User: The target is an RrF2 family transcriptional regulator from an uncultured Secundilactobacillus species. Where does this nanobody meet it?

Target: MLFINATNIGLHVMTYFVQQHQQSNVTIQTLASRFQVSPTYLAKILARLVKADLIVSVTGVNGGYRLSQAAETLTFTQVITALEGQPTFQDTLDDATSYCTIADTVLQAEAQMWQALSKKRLIDLNTI

Starting nanobody: EVQLVESGGGLVQAGGSLRLSCVASGIKKPPFIMAWYRQPPGNERDWVATIVARSTDYADSVKGRFTVSRDNAKNTLYLQMNSLEPEDTATYYCWDDIRRIWGQGTLVTVSS

Modelled complex:
């Protein structure tokens, strides 16, 4: 698997928010039930999404979570990096020279993957 | 606090060239995915170019005329614009995709 399991769950959660066009808050209990994950594990994922300012946590009787950003602006890269962290490219080491053609080949392939994902908005997903 | 500051805009004759710069400040790691967008007068903001490491991609309308590059040591993103046309008139913005931060914009006006 290219990404960790938490990233897959985070992408599904964010897609849920984007596709439902919700203006009301969604509780962690609702999300945990929908995605069949423990609320404790899900809370860790949601906290990272909150830290990245992709969702907000709202306290109170009608509290829960909702999008922090306009739904049509959210991309795969923003969600993935919130959960995986920013990738450590060696492009700063390669700015002036290339020292290894194997590493450079892998870096270029990875960069092309990020190019594609940065243009893929969650709202653009086709339902099957 | 992370800020993006664009510069290099101005008035240029059709067929001319400009180079825009975008300096990122307040960051500890170089920006990962950076892009240029532009907003023509009275229109929505349009994608122009994206750079990830040395990988670049461009909107069809600017391919062959515009080149995006970056200098990670200076945390600076560049847009070299050649063979400018009046339709390139817009406010140009740099974008840090992961931090979701816009610069303030720099106006480019291309006269006939």
């Amino acid at each position: 698997m290219l990404f960790i399991n938490a990233t897959n769950i985070g992408l599904h959660v964010m897609t849920y928010f984007v596709q439902q066009h919700q203006q009301s808050n969604v509780t962690i209990q609702t999300l945990a039930s929908r995605f069949q994950v423990s609320p404790t594990y899900l809370a860790k994922i949601l906290a990272r999404l909150v830290k990245a300012d992709l969702i907000v946590s709202v306290t109170g009787v009608n509290g829960g979570y909702r999008l922090s950003q306009a739904a049509e602006t959210l991309t795969f890269t923003q969600v993935i990096t919130a959960l995986e962290g920013q990738p450590t490219f060696q492009d700063t080491l390669d700015d002036a020279t290339s020292y290894c053609t194997i590493a450079d080949t892998v870096l270029q392939a990875e960069a092309q993957m990020w190019q594609a994902l940065s243009k893929k908005r969650l709202i653009d997903l086709n339902t099957i | 606090e992370v800020q993006l500051v664009e510069s290099g805009g101005g008035l240029v004759q059709a067929g001319g060239s400009l180079r825009l710069s975008c300096v990122a400040s307040g960051i500890k790691k170089p920006p990962f995915i950076m892009a240029w967008y532009r907003q023509p007068p009275g229109n929505e903001r349009d994608w122009v170019a994206t750079i990830v490491a040395r990988s670049t991609d461009y909107a069809d309308s600017v391919k062959g005329r515009f080149t995006v590059s970056r200098d990670n040591a200076k945390n600076t993103l560049y847009l070299q614009m050649n063979s400018l046309e009046p339709e390139d008139t817009a406010t140009y913005y740099c974008w840090d995709d992961i931090r979701r931060i816009w610069g303030q914009g720099t106006l480019v006006t291309v006269s006939s």

Advisor: The site spans helices and adjoining loops. With each chain numbered sequentially, CDR1 meets the target's Q86 to F89 loop, CDR2 follows its helical stretch from D104 to K119, and CDR3 lies near its T77, Q78 and T81. The structures and binding effects here, however reasonable, are computed rather than measured.

User: What do K29D in CDR1 and I51T in CDR2 do?

Advisor: Binder K29 has no stable partner, and I51 grazes target Q115. The pair is predicted to diminish binding. D29 brushes target Q86 and T51 still grazes Q115, while binder R100 trades hydrogen bonds with target Q69 and T73 for target A52 and D53. The mutated residues' own contacts don't explain that shift.

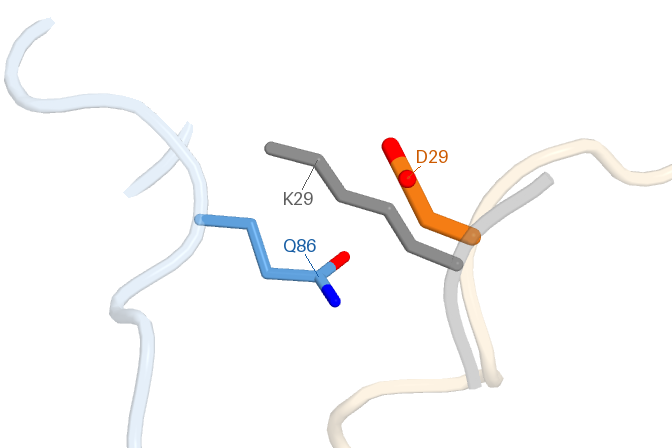
K29D near target Q86, with the old side chain gray, the new one orange and target residues blue. Only one of the repeated predictions is pictured each time, with dashes for its possible hydrogen bonds; the text follows the consensus of the predictions, so the two can differ.

User: What about S55M and D57R in CDR2?

Advisor: Binder S55 touches target A111 and hydrogen-bonds to Q115; D57 forms a salt bridge with target K119. The modelled interaction gets weaker. M55 lies against target L107, Q108 and A111, and R57 bonds to Q115. Reversing the charge removes the salt bridge, a plausible cost.

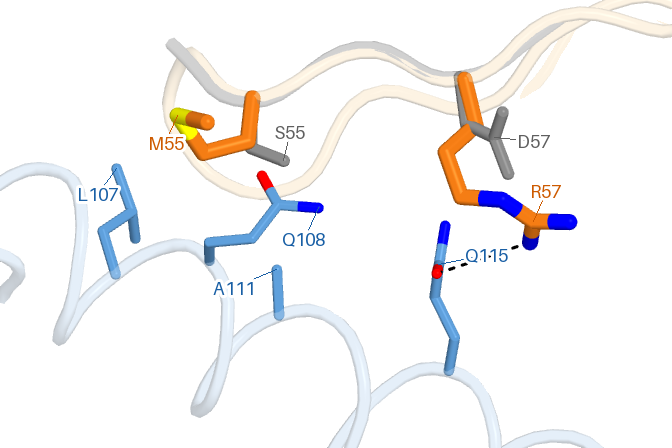
S55M and D57R by target L107, Q108, A111 and Q115, with the old binder laid onto the new pose.

User: And I51V with S55I?

Advisor: Both original residues meet target Q115, I51 faintly and S55 through hydrogen bonds. This variant is expected to hurt. V51 has no lasting contact, and I55 reaches target L107 and Q108 but cannot replace serine's side-chain bond. Binder I98 also leaves target T77 and T81, which may contribute.

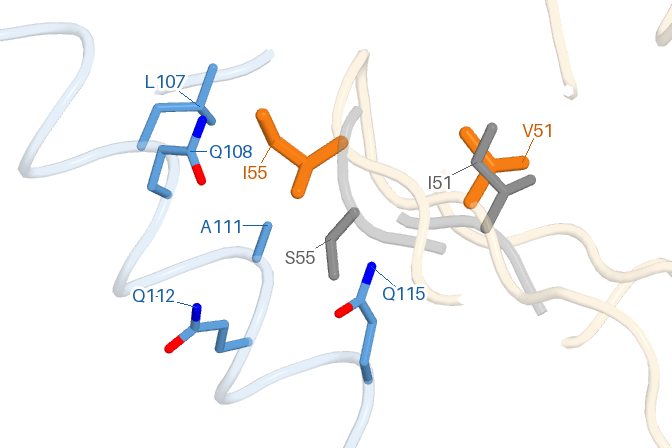
S55I and I51V with target L107, Q108, A111 and Q115.

User: How about D57E with I98L in CDR3?

Advisor: Binder D57 pairs with target K119, and I98 rests against target T77 and T81. The mutations are predicted to be deleterious together. E57 keeps the salt bridge, while L98 touches target T81 and Q86. With charge and hydrophobicity conserved, length or branching probably matters.

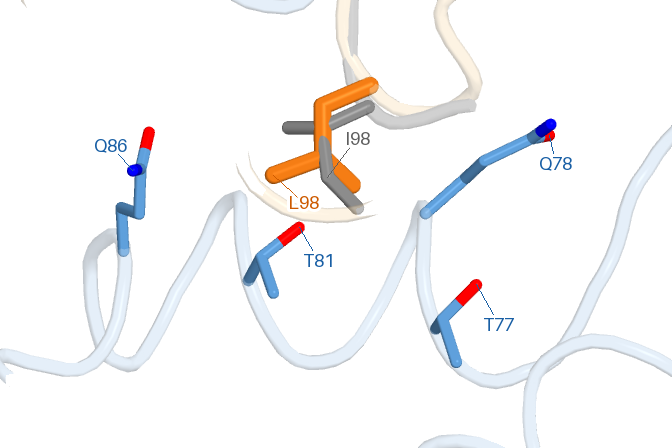
I98L among target T77, Q78, T81 and Q86.

User: What happens with F32I in CDR1 and I51Q?

Advisor: Binder F32 nestles among target T81, Q86, P87, F89 and W114, while I51 skims Q115. The modelled interaction gets much weaker. No reliable pose emerges, so the new contacts are unknown. A branched isoleucine may fit poorly where the flat ring sits, or glutamine may unsettle CDR2.

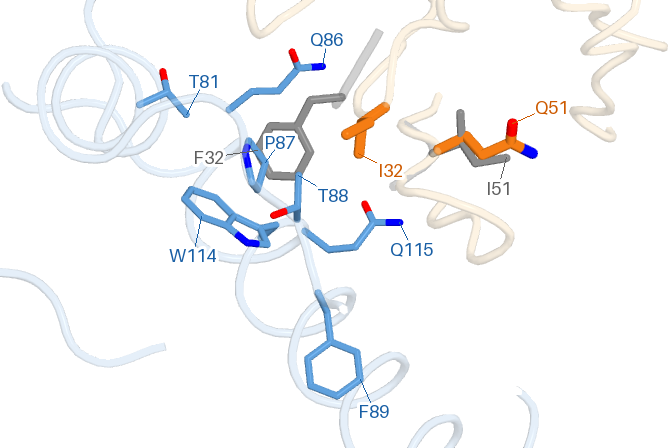
F32I and I51Q with target T81, Q86, F89, W114 and Q115.

User: And S55V with D97E in CDR3?

Advisor: Binder S55 bonds to target Q115; D97 bonds to target T77 and, through a backbone link, Q78. The pair is predicted to boost binding and makes this variant the incumbent, the design carried forward. V55 adds contact with target L107 and Q108. E97 hydrogen-bonds to target T75 and lies along T77, Q78 and S118. Glutamate's longer reach may be the reason, though its effect isn't isolated.

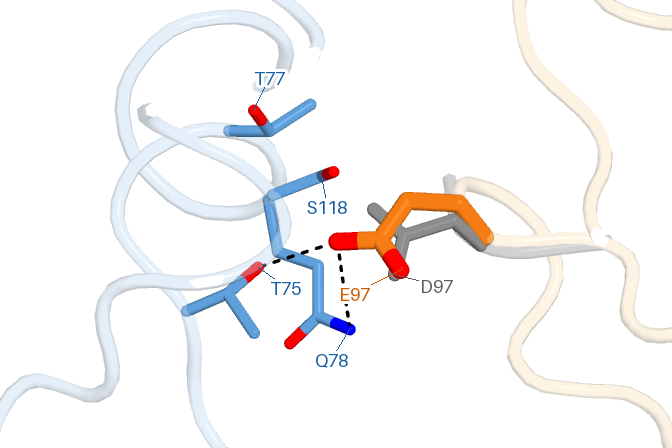
D97E among target T75, T77, Q78 and S118.

User: On that incumbent, what about A53R in CDR2 with I98V?

Advisor: Binder A53 touches target F89 and L107, and I98 now meets target T81 and Q86. The combination is expected to hurt. R53 forms a salt bridge with target E110 but leaves L107, and V98 retains only T81. Binder V52 also loses target F89, so reduced packing may outweigh the new charge pair.

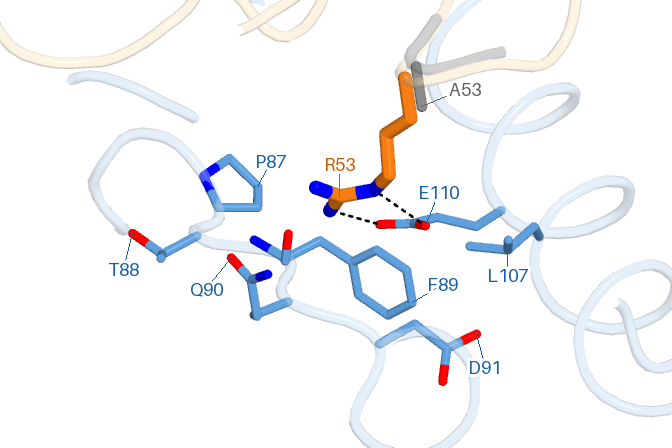
A53R near target F89, L107 and E110.

User: And A53R with T50D, also in CDR2?

Advisor: Binder T50 leans on target Q115, and A53 on F89 and L107. This is predicted to be neutral, so the incumbent stays. D50 bonds to Q115 and pairs with target K119, while R53 touches target F89 and D91. Lost contacts around L107 may offset the polar gains.

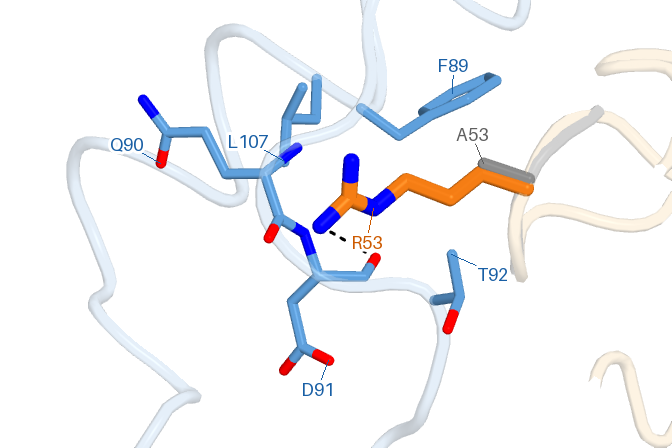
A53R near target F89, D91 and L107.

User: What about T50D with V55S?

Advisor: Binder T50 touches target Q115; V55 covers target L107, Q108 and A111, with a backbone bond to Q115. The modelled interaction gets stronger, giving a new incumbent. D50 again engages target Q115 and K119, and the restored S55 hydrogen-bonds to Q108 and Q115. An acid and a small hydroxyl seem to complement this helix's lysine and glutamines.

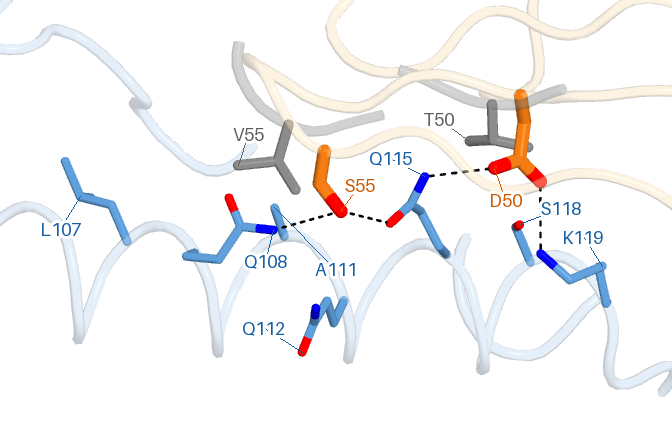
V55S and T50D along target Q108, A111, Q115 and K119.

User: How do D50S and R54S in CDR2 fare?

Advisor: Binder D50 engages target Q115 and K119, while R54 pairs with target D91, D94 and D104. The variant is predicted to diminish binding. S50 makes a backbone bond to Q115, and S54 bonds to target Q108. Neutral serines cannot form the salt bridges, which likely explains the loss.

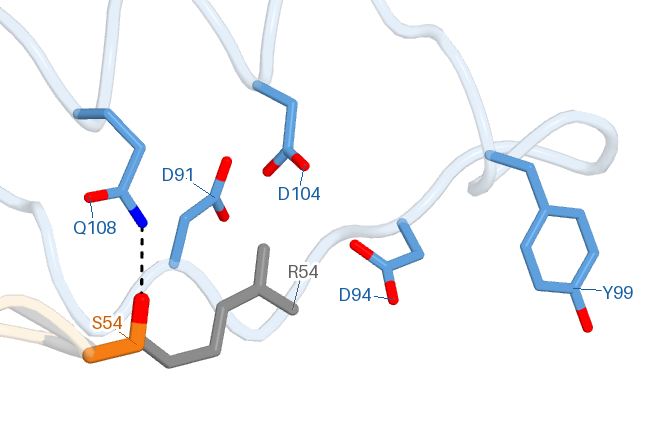
R54S near target D91, D94, D104 and Q108.

User: And F32Q with I98V?

Advisor: Binder F32 contacts target T81, P87, F89 and W114; I98 contacts T81 and Q86. The pair is predicted to be beneficial and joins the incumbent. Q32 lies against target Q86 and F89, and both it and binder P30 gain backbone bonds to Q86. V98 keeps isoleucine's partners, while binder I33 gains target P87 and binder V52 gains W114. The loops may settle more closely, though neither mutation alone can be credited.

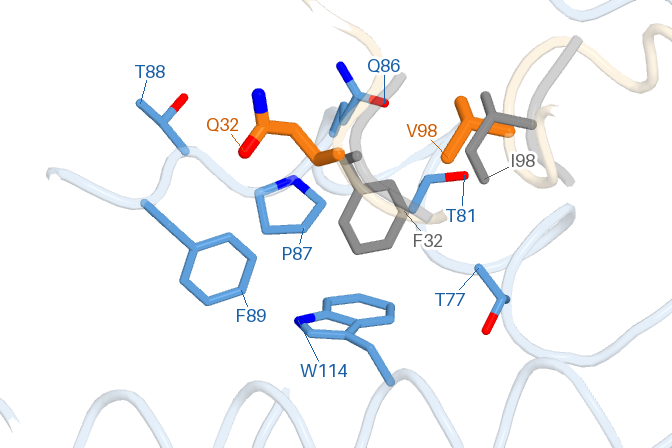
F32Q and I98V among target T81, Q86, P87, F89 and W114.

User: What about A53M and V98Q?

Advisor: Binder A53 sits against target F89 and L107, and V98 against T81 and Q86. This is expected to hurt greatly. M53 spreads across target P87, L107, E110 and A111, while Q98 keeps valine's partners. Binder positions 32, 52 and 53 all lose target F89, suggesting disrupted packing; a polar side chain at 98 may add to the cost.

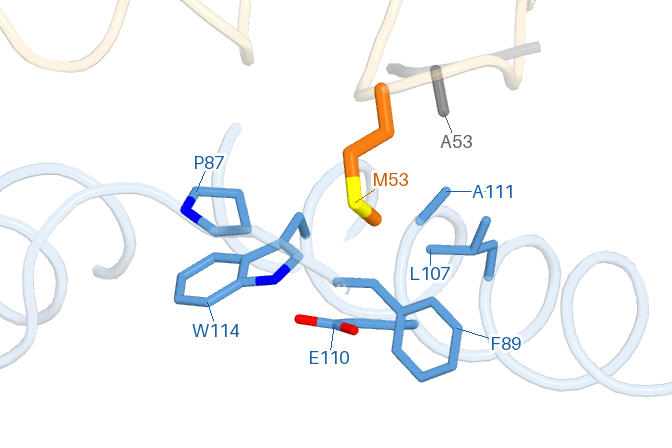
A53M among target P87, F89, L107, E110 and A111.

User: And K29S with A53R?

Advisor: Binder K29 lacks a consistent contact, and A53 meets target F89 and L107. Predicted binding is essentially unchanged, and the incumbent stays. S29 grazes target Q86. R53 keeps alanine's partners, pairs with target D104 and bonds to Q108. Losses elsewhere may cancel this: binder V52 leaves target W114, and E97 loses its backbone bond to target Q78.

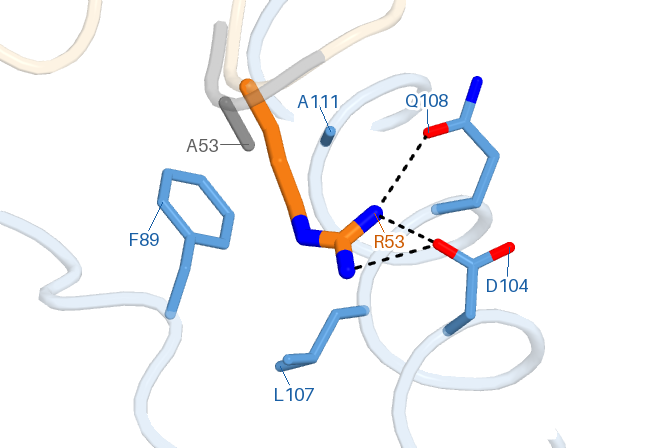
A53R near target F89, D104, L107 and Q108.

User: How about D50E with R100K in CDR3?

Advisor: Binder D50 engages target Q115 and K119; R100 hydrogen-bonds to target Q69, T73 and Q78. The pair is predicted to diminish binding sharply. The pose is too uncertain to assign contacts. Both charges are preserved, so geometry probably matters: glutamate may overreach, and lysine lacks arginine's broad hydrogen-bonding head.

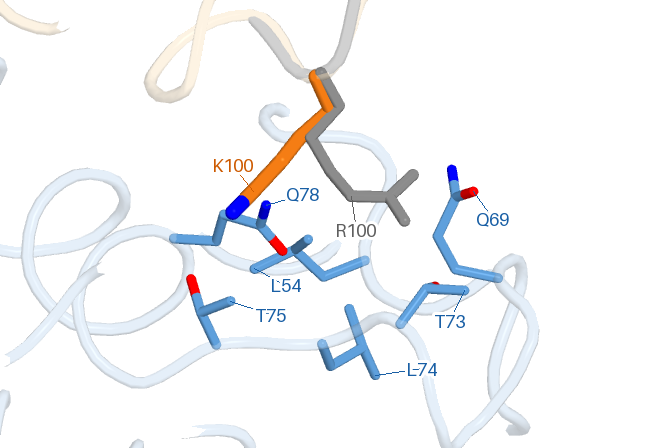
R100K near target Q69, T73 and Q78, with the variant laid onto the earlier design's pose.

User: What do Q32F and V98L do?

Advisor: Binder Q32 meets target Q86 and F89, and V98 meets T81 and Q86. The modelled interaction gets weaker. F32 regains target P87 and W114, and L98 keeps valine's partners. However, CDR1's backbone bonds to Q86 vanish, and binder I33 and V52 lose target P87 and W114, respectively. The added bulk may displace neighbors.

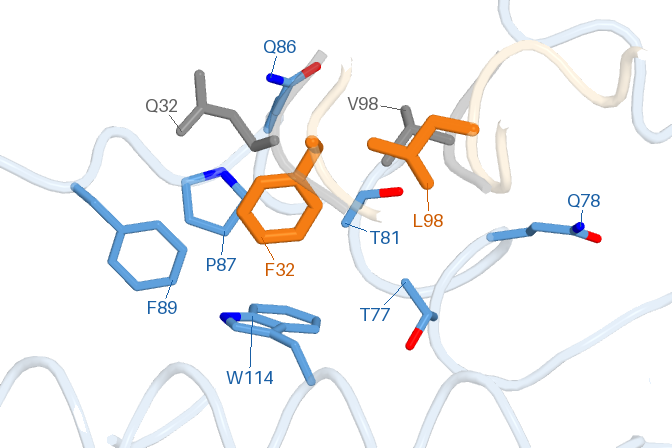
Q32F and V98L among target T81, Q86, P87, F89 and W114.

User: And R54D with V98G?

Advisor: Binder R54 pairs with target D104, while V98 touches target T81 and Q86. This variant is predicted to be strongly deleterious, and its placement is unresolved. Aspartate may be repelled by the target's acidic patch, while glycine removes a packing side chain and may loosen CDR3.

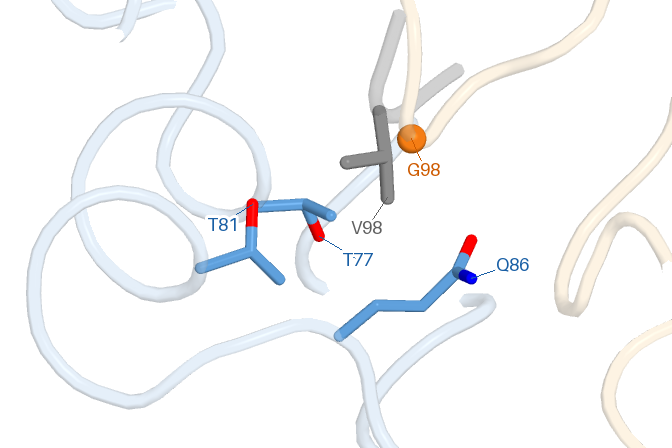
V98G near target T77, T81 and Q86, with the variant laid onto the earlier design's pose.

User: Which design comes out best overall?

Advisor: The incumbent carrying F32Q, T50D, D97E and I98V, with serine restored at 55. It is predicted to bind far better than the starting nanobody.

Final sequence: EVQLVESGGGLVQAGGSLRLSCVASGIKKPPQIMAWYRQPPGNERDWVADIVARSTDYADSVKGRFTVSRDNAKNTLYLQMNSLEPEDTATYYCWDEVRRIWGQGTLVTVSS

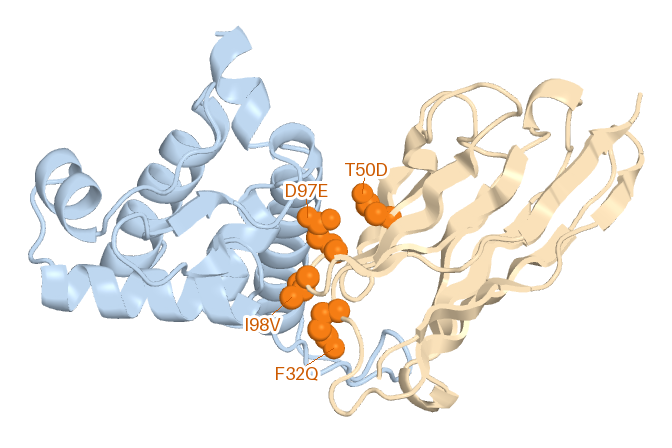
The whole final complex, with the target pale blue, the binder pale orange and side chains that differ from the start as orange spheres.

User: So what does this target want from a binder?

Advisor: In CDR2, the predictions favor matched charges: aspartates at 50 and 57 facing target K119, and arginine at 54 facing target D104. Binder S55 supplies a hydroxyl for target Q115, while compact V52 and A53 meet target F89.

In CDR1 and CDR3, they favor glutamine at 32 together with valine at 98 around target Q86, glutamate at 97 reaching target T75 and Q78, and arginine at 100 bonding to target Q69, T73 and Q78.

Because the mutations come in pairs, single-position preferences remain inferences. The predictions argue against removing or reversing CDR2's charges, replacing binder I51, or putting leucine, glutamine or glycine at 98. Larger residues at 53 show no predicted advantage, and even charge-preserving swaps, such as D50E with R100K, can be costly in the models.